The starting design is a 66-residue minibinder whose two helices, joined by a loop, lie against a mostly helical site on a DUF4129 domain-containing protein from Halomonas. All structures and binding outcomes described here come from computation, not from experiment.

Target sequence: MADILSWTSLAMTGAGLFVGHILGRKQEKDNRNYHALVPIKEKLYAALDNKRDYVGWQAPTEEDIHRAIARLSKKKALKLSPLFSEYIDAQTFCLRTSEYGEPDFTVEQMSRYRQAADDLLKNL

Starting binder sequence: SEEEKIIKKSYIISFTSLIEYVYNEVMKDIDPDEVPDDEDKEILKDLELLISIALPIISELIAELQ

Modelled complex:
Amino acid sequence: MADILSWTSLAMTGAGLFVGHILGRKQEKDNRNYHALVPIKEKLYAALDNKRDYVGWQAPTEEDIHRAIARLSKKKALKLSPLFSEYIDAQTFCLRTSEYGEPDFTVEQMSRYRQAADDLLKNL
Amino acid sequence: SEEEKIIKKSYIISFTSLIEYVYNEVMKDIDPDEVPDDEDKEILKDLELLISIALPIISELIAELQ
């Protein structure tokens, strides 16, 4: 067995602690991104589970998404950016109502919204 | 002794496996076609330093077997 005071043993111990540092930094970044996205995940699950023909109050809003983007790492935000943009765009059409409070969007627009929501959820 | 050689060989294998594991964990989230962000750059610098430390240690341990 190597001498506890040998330079090889000391260097191995230092390298092992440094492994812990590297993996901890990676895990911390992953955890930060995860927690930033939890609110979006929860709202998307609720919205898709209800199977409604309109955008309900439970769905993520544009503000919810901007809040998540502010907390995400720059790399993760850029990766999700097209999915966030498509979701917001599709949702905007499906939030339109007539002057009598009735839905003012097409079946195709609602289908686009559901697809955007599903695509976003799958990539979170 | 032969028992000491077996223990040293086990340390070399375990240490090398640990370094390989760390390298793979860091690199699985790195896209070679993208510029790393500042946080990824710091993690990559730490990994590069770890490898630069680990290679001489592995070389020394192998030399001690002989």
């Amino acid at each position: 067995m190597a001498d506890i005071l040998s330079w090889t043993s000391l260097a191995m111990t230092g390298a092992g602690l440094f492994v812990g540092h590297i993996l901890g930094r990676k895990q911390e970044k992953d955890n930060r991104n995860y927690h930033a996205l939890v609110p979006i995940k929860e709202k998307l699950y609720a919205a898709l589970d209800n199977k409604r023909d309109y955008v309900g109050w439970q769905a993520p809003t544009e503000e919810d998404i901007h809040r998540a983007i502010a907390r995400l790492s720059k790399k993760k935000a850029l990766k999700l950016s097209p999915l966030f943009s498509e979701y917001i765009d599709a949702q905007t059409f499906c939030l339109r109502t007539s002057e009598y409070g009735e839905p003012d969007f097409t079946v195709e627009q609602m289908s686009r919204y559901r697809q955007a929501a599903d695509d976003l959820l799958k990539n979170l | 002794s032969e028992e000491e050689k077996i223990i040293k060989k086990s340390y070399i294998i375990s240490f090398t496996s640990l370094i390989e594991y760390v390298y793979n964990e860091v690199m699985k989230d790195i896209d070679p076609d993208e510029v790393p962000d500042d946080e990824d750059k710091e993690i990559l610098k730490d990994l590069e330093l770890l490898i630069s430390i680990a290679l001489p240690i592995i070389s020394e341990l192998i030399a001690e077997l002989q």

Binder Phe15, Leu18 and Val22 in helix 1, with Leu49, Leu50, Ile57 and Leu61 in helix 2, cover a largely nonpolar stretch from target Thr8 to Leu23. Acidic residues in the binder's loop and helix 2 meet target Arg25, Lys26, Lys29, Arg32 and Lys75. Each mutant is compared with the parent, the best design up to that point.

## Mutant 1

The substitution p.Glu34Asp shortens an acidic loop residue that only grazes target Lys75. It is predicted to be neutral and is not kept. Asp34 makes the same marginal contact with the same charge.

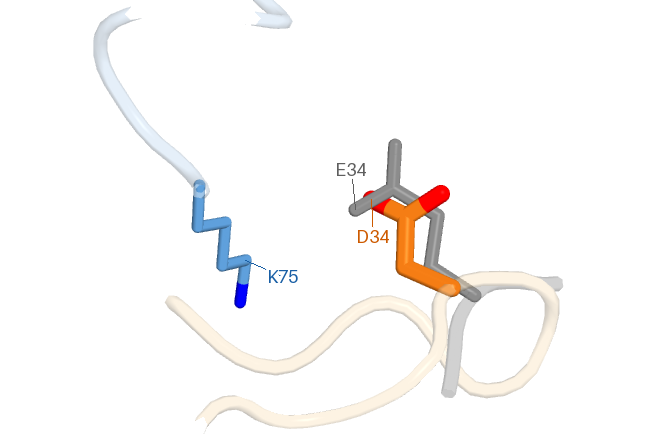
Close-up of p.Glu34Asp near target Lys75, with the old side chain gray, the new one orange and the target's residues blue. Each close-up shows one of several predicted models, with close polar atoms joined by dashes; the discussion ignores those that don't recur across predictions.

## Mutant 2

In helix 1, p.Glu4Tyr + p.Phe15Arg + p.Leu18Gly replaces Glu4, which brushes target Met1, Phe15, which rests on target Met12 and Ala15, and Leu18, which meets target Val19. The mutant underperforms in silico and is dropped. It cannot be placed reliably on the target. Exchanging two hydrophobic side chains for a charge and a helix-weakening glycine is a plausible cause.

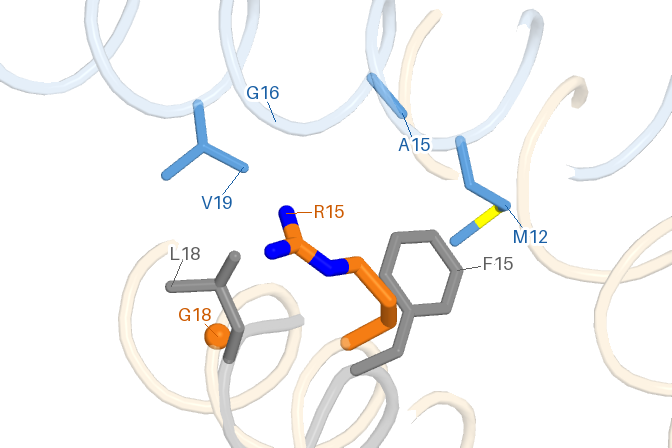
The substitutions p.Phe15Arg + p.Leu18Gly with target Met12, Ala15, Gly16 and Val19.

## Mutant 3

The pair p.Val22Ala + p.Ile30Trp alters a helix 1 valine lying against target Val19 and Leu23 and a loop isoleucine that scarcely reaches target Lys75. The result is a predicted gain, and this mutant becomes the parent. Ala22 keeps target Val19, while Trp30 remains peripheral. Binder Glu4, Ile7 and Tyr11 gain contacts with target Met1, Leu5 and Thr8, respectively, although some others lapse. The small, helix-favoring alanine may let helix 1 settle differently, but neither substitution is tested alone.

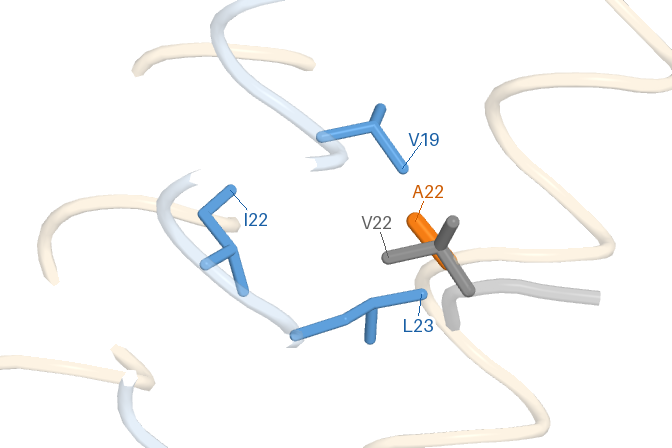
The p.Val22Ala site beside target Val19, Ile22 and Leu23.

## Mutant 4

This mutant carries p.Val26Leu + p.Asp29Gln + p.Leu50Asp. Val26 in helix 1 skims target Ile22, Leu23 and Lys26; loop Asp29 pairs with target Lys26 near the like-charged Asp30; and Leu50 in helix 2 covers target Ala15, Phe18, Val19 and Ile22. A large predicted loss leaves the parent in place. No dependable binding mode emerges. A short carboxylate facing a nonpolar patch and the removal of a salt bridge could both contribute.

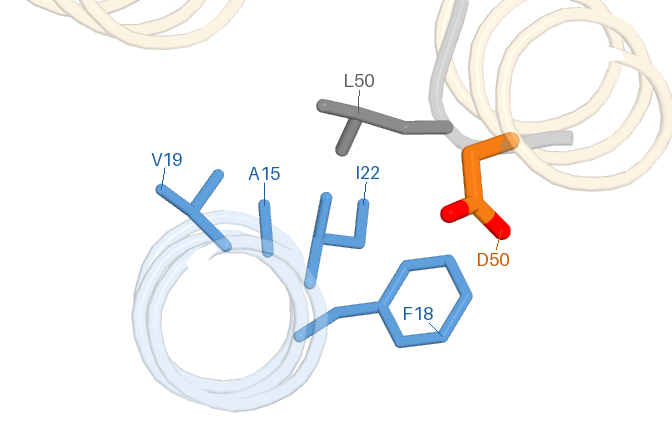
The p.Leu50Asp site, with the mutant laid onto the parent's pose, beside target Ala15, Phe18, Val19 and Ile22.

## Mutant 5

Helix 2 receives p.Glu39Asp + p.Ile43Gln + p.Asp46Tyr. Glu39 touches target Lys29 and forms a salt bridge with target Arg32, Ile43 lies along target Arg25 and Lys26, and Asp46 meets target Phe18 and Ile22 while pairing with target Arg25. The set is predicted to be strongly deleterious and is discarded. Asp39 keeps only target Lys29, Gln43 hardly reaches target Lys26, and Tyr46 leans on target His21 and Ile22. Both salt bridges disappear, as does one between binder Asp37 and target Lys29, suggesting poorer charge pairing as the cause.

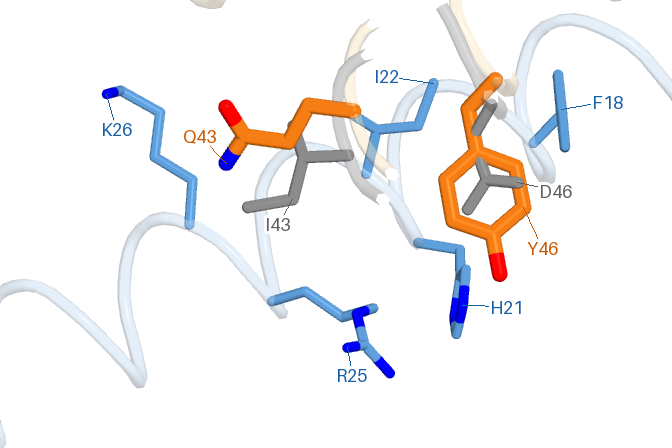
The substitutions p.Ile43Gln + p.Asp46Tyr with target Phe18, His21, Ile22, Arg25 and Lys26.

## Mutant 6

The combination p.Phe15Lys + p.Glu34Asp + p.Leu50Glu spans both helices and the loop. In this parent, Phe15 contacts target Ala11 and Met12, Glu34 touches target Lys75 and pairs with target Lys79, and Leu50 covers its nonpolar patch. No net change is predicted, so the parent stays. Lys15 lies on target Met12 and Ala15, Asp34 retains both partners, Glu50 keeps only target Phe18, and binder Asp31 gains a salt bridge to target Lys79. The methylene groups of lysine and glutamate may partly replace the lost packing, or opposing effects may cancel.

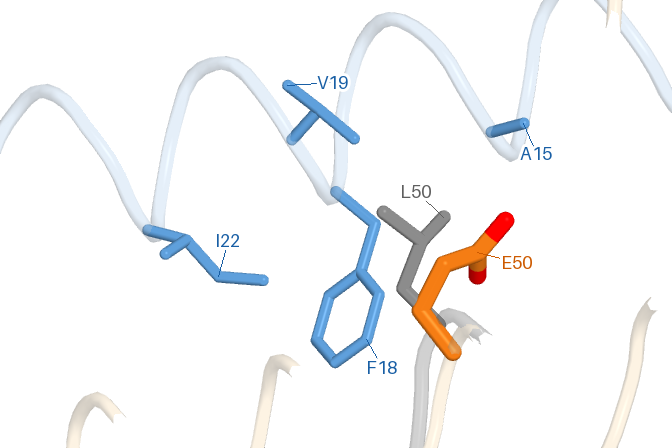
The p.Leu50Glu site facing target Ala15, Phe18, Val19 and Ile22.

## Mutant 7

Near the start of helix 1, p.Glu3Tyr replaces a residue with no persistent target contact. It is predicted to be neutral and is not retained. Tyr3 also finds no partner, consistent with a position outside the interface.

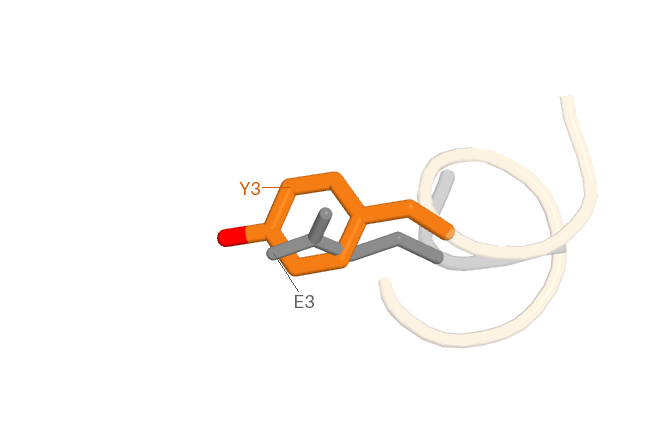
The p.Glu3Tyr site, with no target residue close enough to draw.

## Mutant 8

With p.Phe15Tyr, a hydroxyl is added to the helix 1 ring that sits on target Ala11 and Met12. The mutant matches the parent in silico and is set aside. Tyr15 preserves that packing and hydrogen-bonds to the side chain of target Thr8 and the backbone of target Thr8 and Met12. These bonds may only repay the cost of stripping water from the hydroxyl.

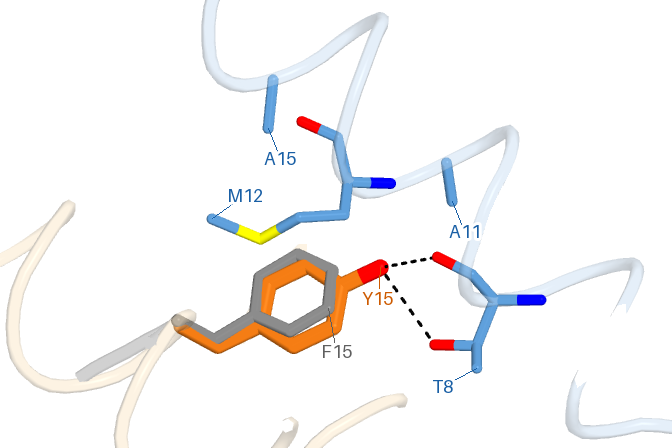
The p.Phe15Tyr site among target Thr8, Ala11, Met12 and Ala15.

## Mutant 9

Two acids are replaced in p.Glu34Leu + p.Asp40Lys: loop Glu34, paired with target Lys79, and helix 2 Asp40, paired with target Lys29 and Lys75. The predicted loss is large, and the mutant is rejected. Its position on the target is uncertain. Removing both carboxylates and placing a lysine among target lysines probably turns attraction into repulsion, though the two effects cannot be separated.

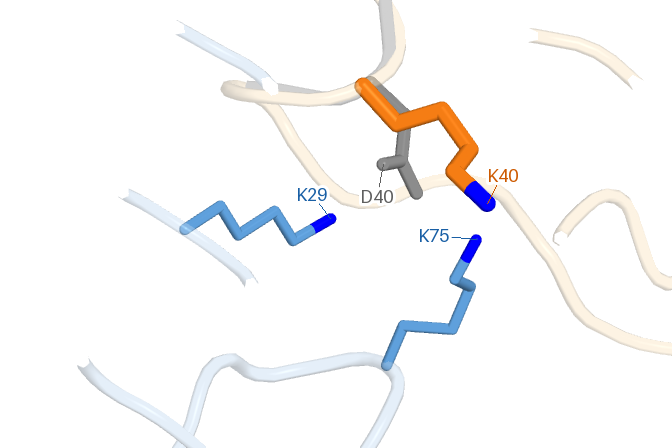
The p.Asp40Lys site, with the mutant superimposed on the parent's pose, near target Lys29 and Lys75.

## Mutant 10

Here the substitutions are p.Tyr11Phe + p.Glu39Asp + p.Glu60Arg. Tyr11 in helix 1 contacts target Leu5, Thr8, Ser9 and Met12, Glu39 engages target Lys29 and Arg32, and Glu60 in helix 2 has no regular partner. Together they are predicted to be neutral, and none is carried forward. Phe11 shifts to target Trp7, Thr8, Ala11 and Met12, Arg60 stays free, and Asp39 holds the salt bridge to target Arg32. The shorter acid thus appears tolerable in this setting.

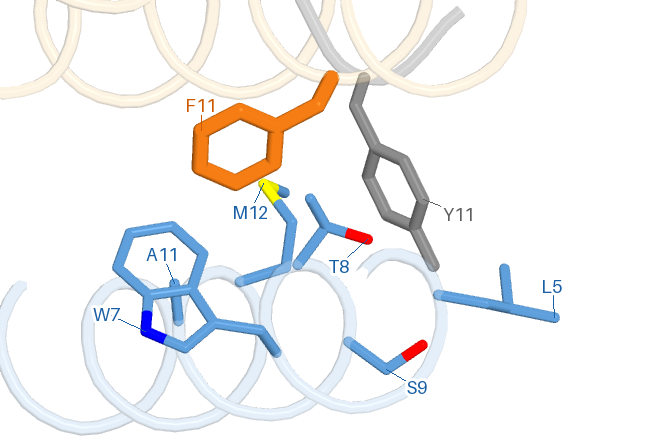
The p.Tyr11Phe site with target Leu5, Trp7, Thr8, Ser9, Ala11 and Met12.

## Mutant 11

The loop substitution p.Glu34Asp recurs alone, in a parent where Glu34 touches target Lys75 and pairs with target Lys79. It is predicted to be beneficial and gives the new parent. Asp34 keeps the salt bridge and nestles against both lysines, while binder Asp31 also pairs with target Lys79 and binder Ile57 reaches target Trp7. The shorter acid may draw the loop closer. In mutant 1 this position does not engage target Lys79, and in mutant 6 the accompanying substitutions may mask a benefit.

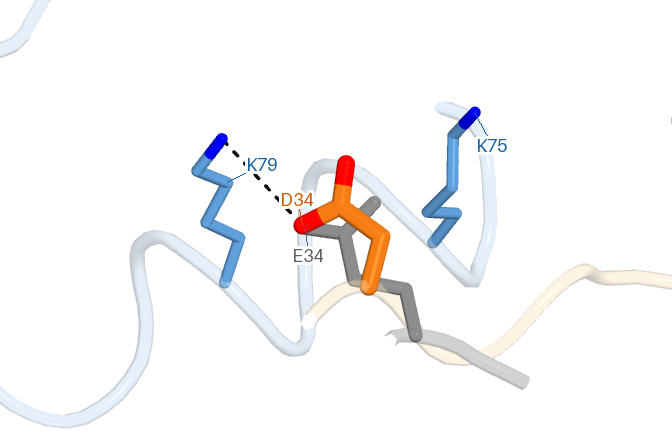
The p.Glu34Asp site beside target Lys75 and Lys79.

## Mutant 12

In p.Val35Ala + p.Glu39Gln, a loop valine resting on target Leu78 is trimmed, and the helix 2 acid paired with target Arg32 becomes an amide. The mutant greatly underperforms in silico and is not kept. Ala35 leaves target Leu78 and merely grazes target Lys75, while Gln39 touches target Lys29 without a salt bridge. Either missing interaction could matter.

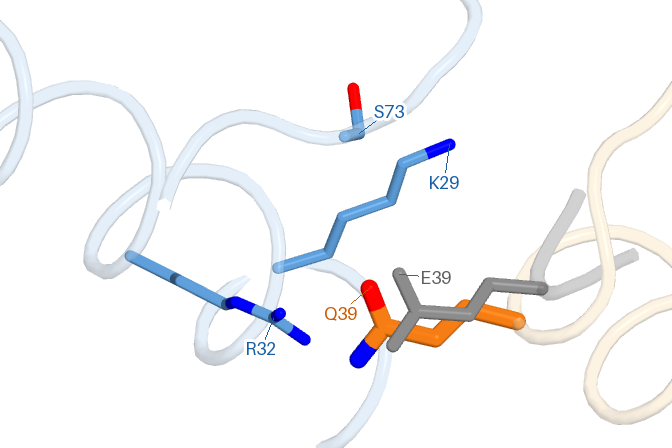
The p.Glu39Gln site with target Lys29, Arg32 and Ser73.

## Mutant 13

The substitution p.Glu3Tyr is applied to the current parent, whose Glu3 in helix 1 still lacks a lasting target contact. Neither gain nor loss is predicted, and the parent stands. Tyr3 again appears too remote for its ring to contribute.

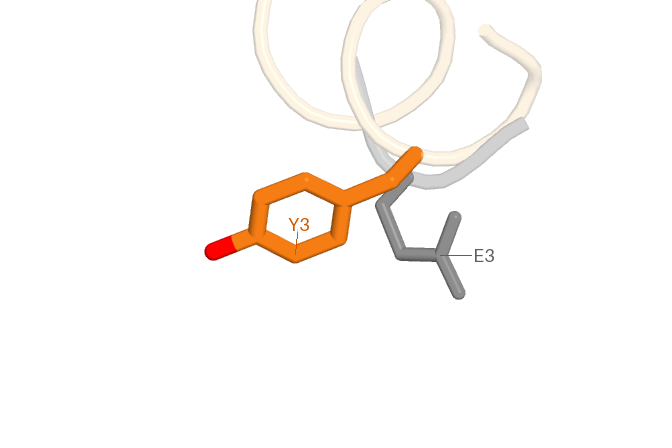
Close-up of p.Glu3Tyr, with no target residue within drawing range.

## Mutant 14

The set p.Tyr21Leu + p.Glu39Asp + p.Leu50Val changes helix 1 Tyr21, which lies on target Leu23, along with Glu39, paired with target Arg32, and Leu50 on the nonpolar patch. It brings a large predicted loss and is dropped. Leu21 and Asp39 preserve their predecessors' contacts, whereas Val50 keeps only target Phe18. Reduced coverage alone is an unconvincing explanation, since Glu50 shows it too in mutant 6. Valine's poor helix propensity or the missing ring at position 21 may contribute.

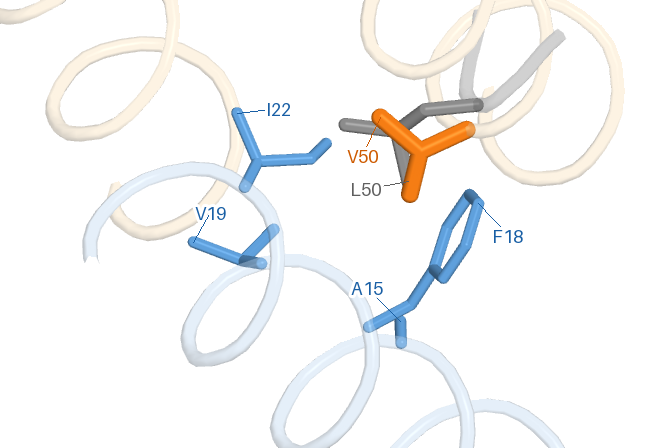
The p.Leu50Val site opposite target Ala15, Phe18, Val19 and Ile22.

## Mutant 15

On its own, p.Glu39Leu puts a hydrocarbon in place of the helix 2 acid that touches target Lys29 and pairs with target Arg32. It is predicted to be strongly deleterious, and the parent is retained. Leu39 still meets target Lys29 but cannot form the salt bridge, and binder Asp37 and Asp40 lose a backbone hydrogen bond and packing, respectively, with target Lys75. This isolated change suggests that the carboxylate helps anchor the neighboring acidic segment, in agreement with mutant 12.

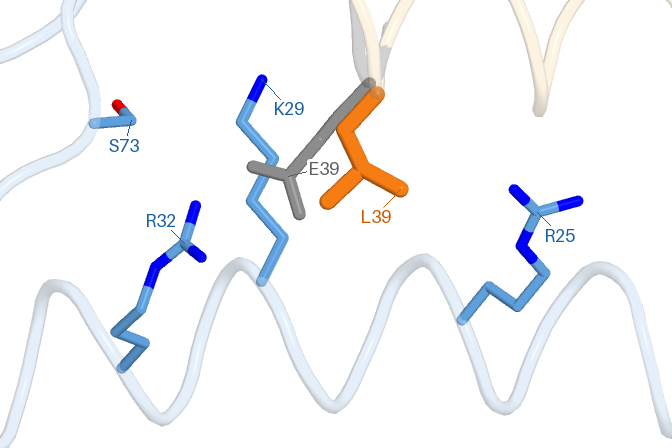
The p.Glu39Leu site among target Arg25, Lys29, Arg32 and Ser73.

## Mutant 16

This mutant combines p.Glu25Phe + p.Leu50Ala + p.Pro56Ser. Glu25 in helix 1 rests on target Leu23; in helix 2, Leu50 covers its patch and Pro56 has no stable target contact. The mutant outperforms the parent in silico and replaces it. Phe25 spreads across target Leu23, Lys26 and Gln27, binder Lys28 gains a salt bridge to target Asp30, Ala50 touches only target Phe18, and Ser56 stays clear. Broader aromatic packing and a more regular helix without proline may both help, and alanine suits a helix better than valine. No substitution can be credited individually.

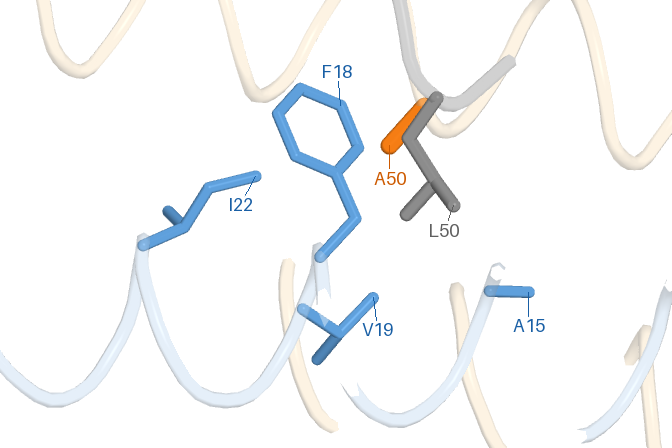
The p.Leu50Ala site with target Ala15, Phe18, Val19 and Ile22.

## Mutant 17

In p.Ile7Glu + p.Lys8Ile + p.Lys45Ser, the replaced helix 1 residues Ile7 and Lys8 touch target Leu5 and Ile4, respectively, while helix 2 Lys45 has no consistent partner. The combination is predicted to be neutral and is not adopted. Glu7 keeps target Leu5, Ile8 moves to target Met1 and Leu5, and Ser45 remains unengaged. This end of the interface seems to accept several packing arrangements.

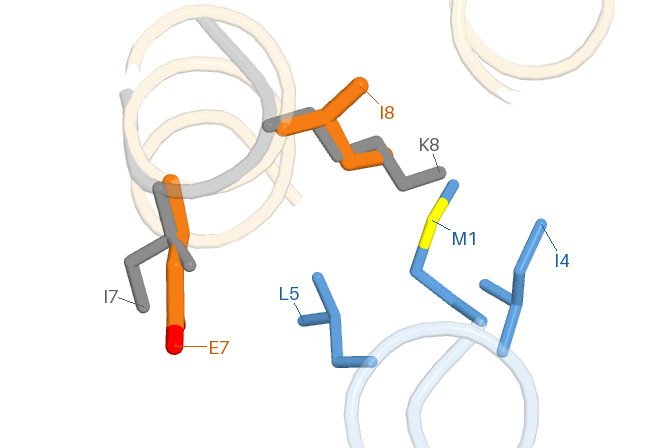
The substitutions p.Ile7Glu + p.Lys8Ile near target Met1, Ile4 and Leu5.

## Final design and target preferences

The best design is mutant 16, which carries p.Val22Ala + p.Glu25Phe + p.Ile30Trp + p.Glu34Asp + p.Leu50Ala + p.Pro56Ser. It shows a large predicted gain over the starting design, and its interface is modelled with confidence.

Final binder sequence: SEEEKIIKKSYIISFTSLIEYAYNFVMKDWDPDDVPDDEDKEILKDLELAISIALSIISELIAELQ

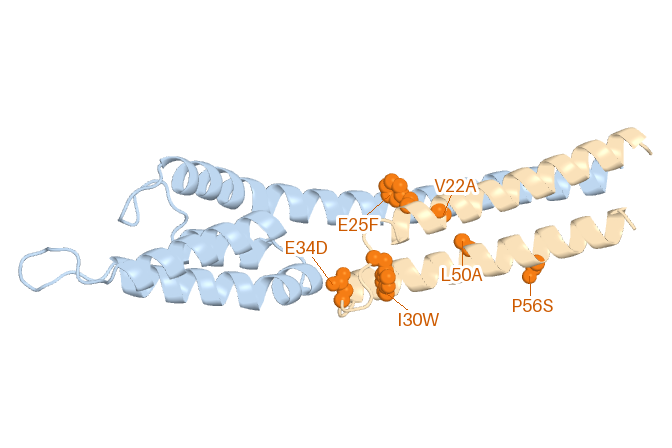
The whole final complex, with the target pale blue, the binder pale orange and side chains that differ from the start as orange spheres.

The predictions favor an acidic segment facing target Lys29, Arg32, Lys75 and Lys79. Single substitutions support binder Glu39, which reaches target Arg32, and Asp34 where the loop engages target Lys79. Binder Asp31, Asp37 and Asp40 complete this network, and Val35 adds a nonpolar contact with target Leu78.

Along the target's nonpolar stretch, the favored binder has aromatic residues at positions 11, 15, 21 and 25, leucine at 18 and 49, and alanine at 22 and 50, although this rests mostly on modelled contacts and combined substitutions. Bulk at binder position 50 appears dispensable, and neither a ring at 3 nor a hydroxyl at 15 offers a predicted gain.

The predictions argue most clearly against removing the charge at binder position 39. With less certainty, they disfavor lysine at 40, glycine at 18, aspartate or valine at 50, and replacing Ile43 and Asp46 in ways that give up contact with target Arg25.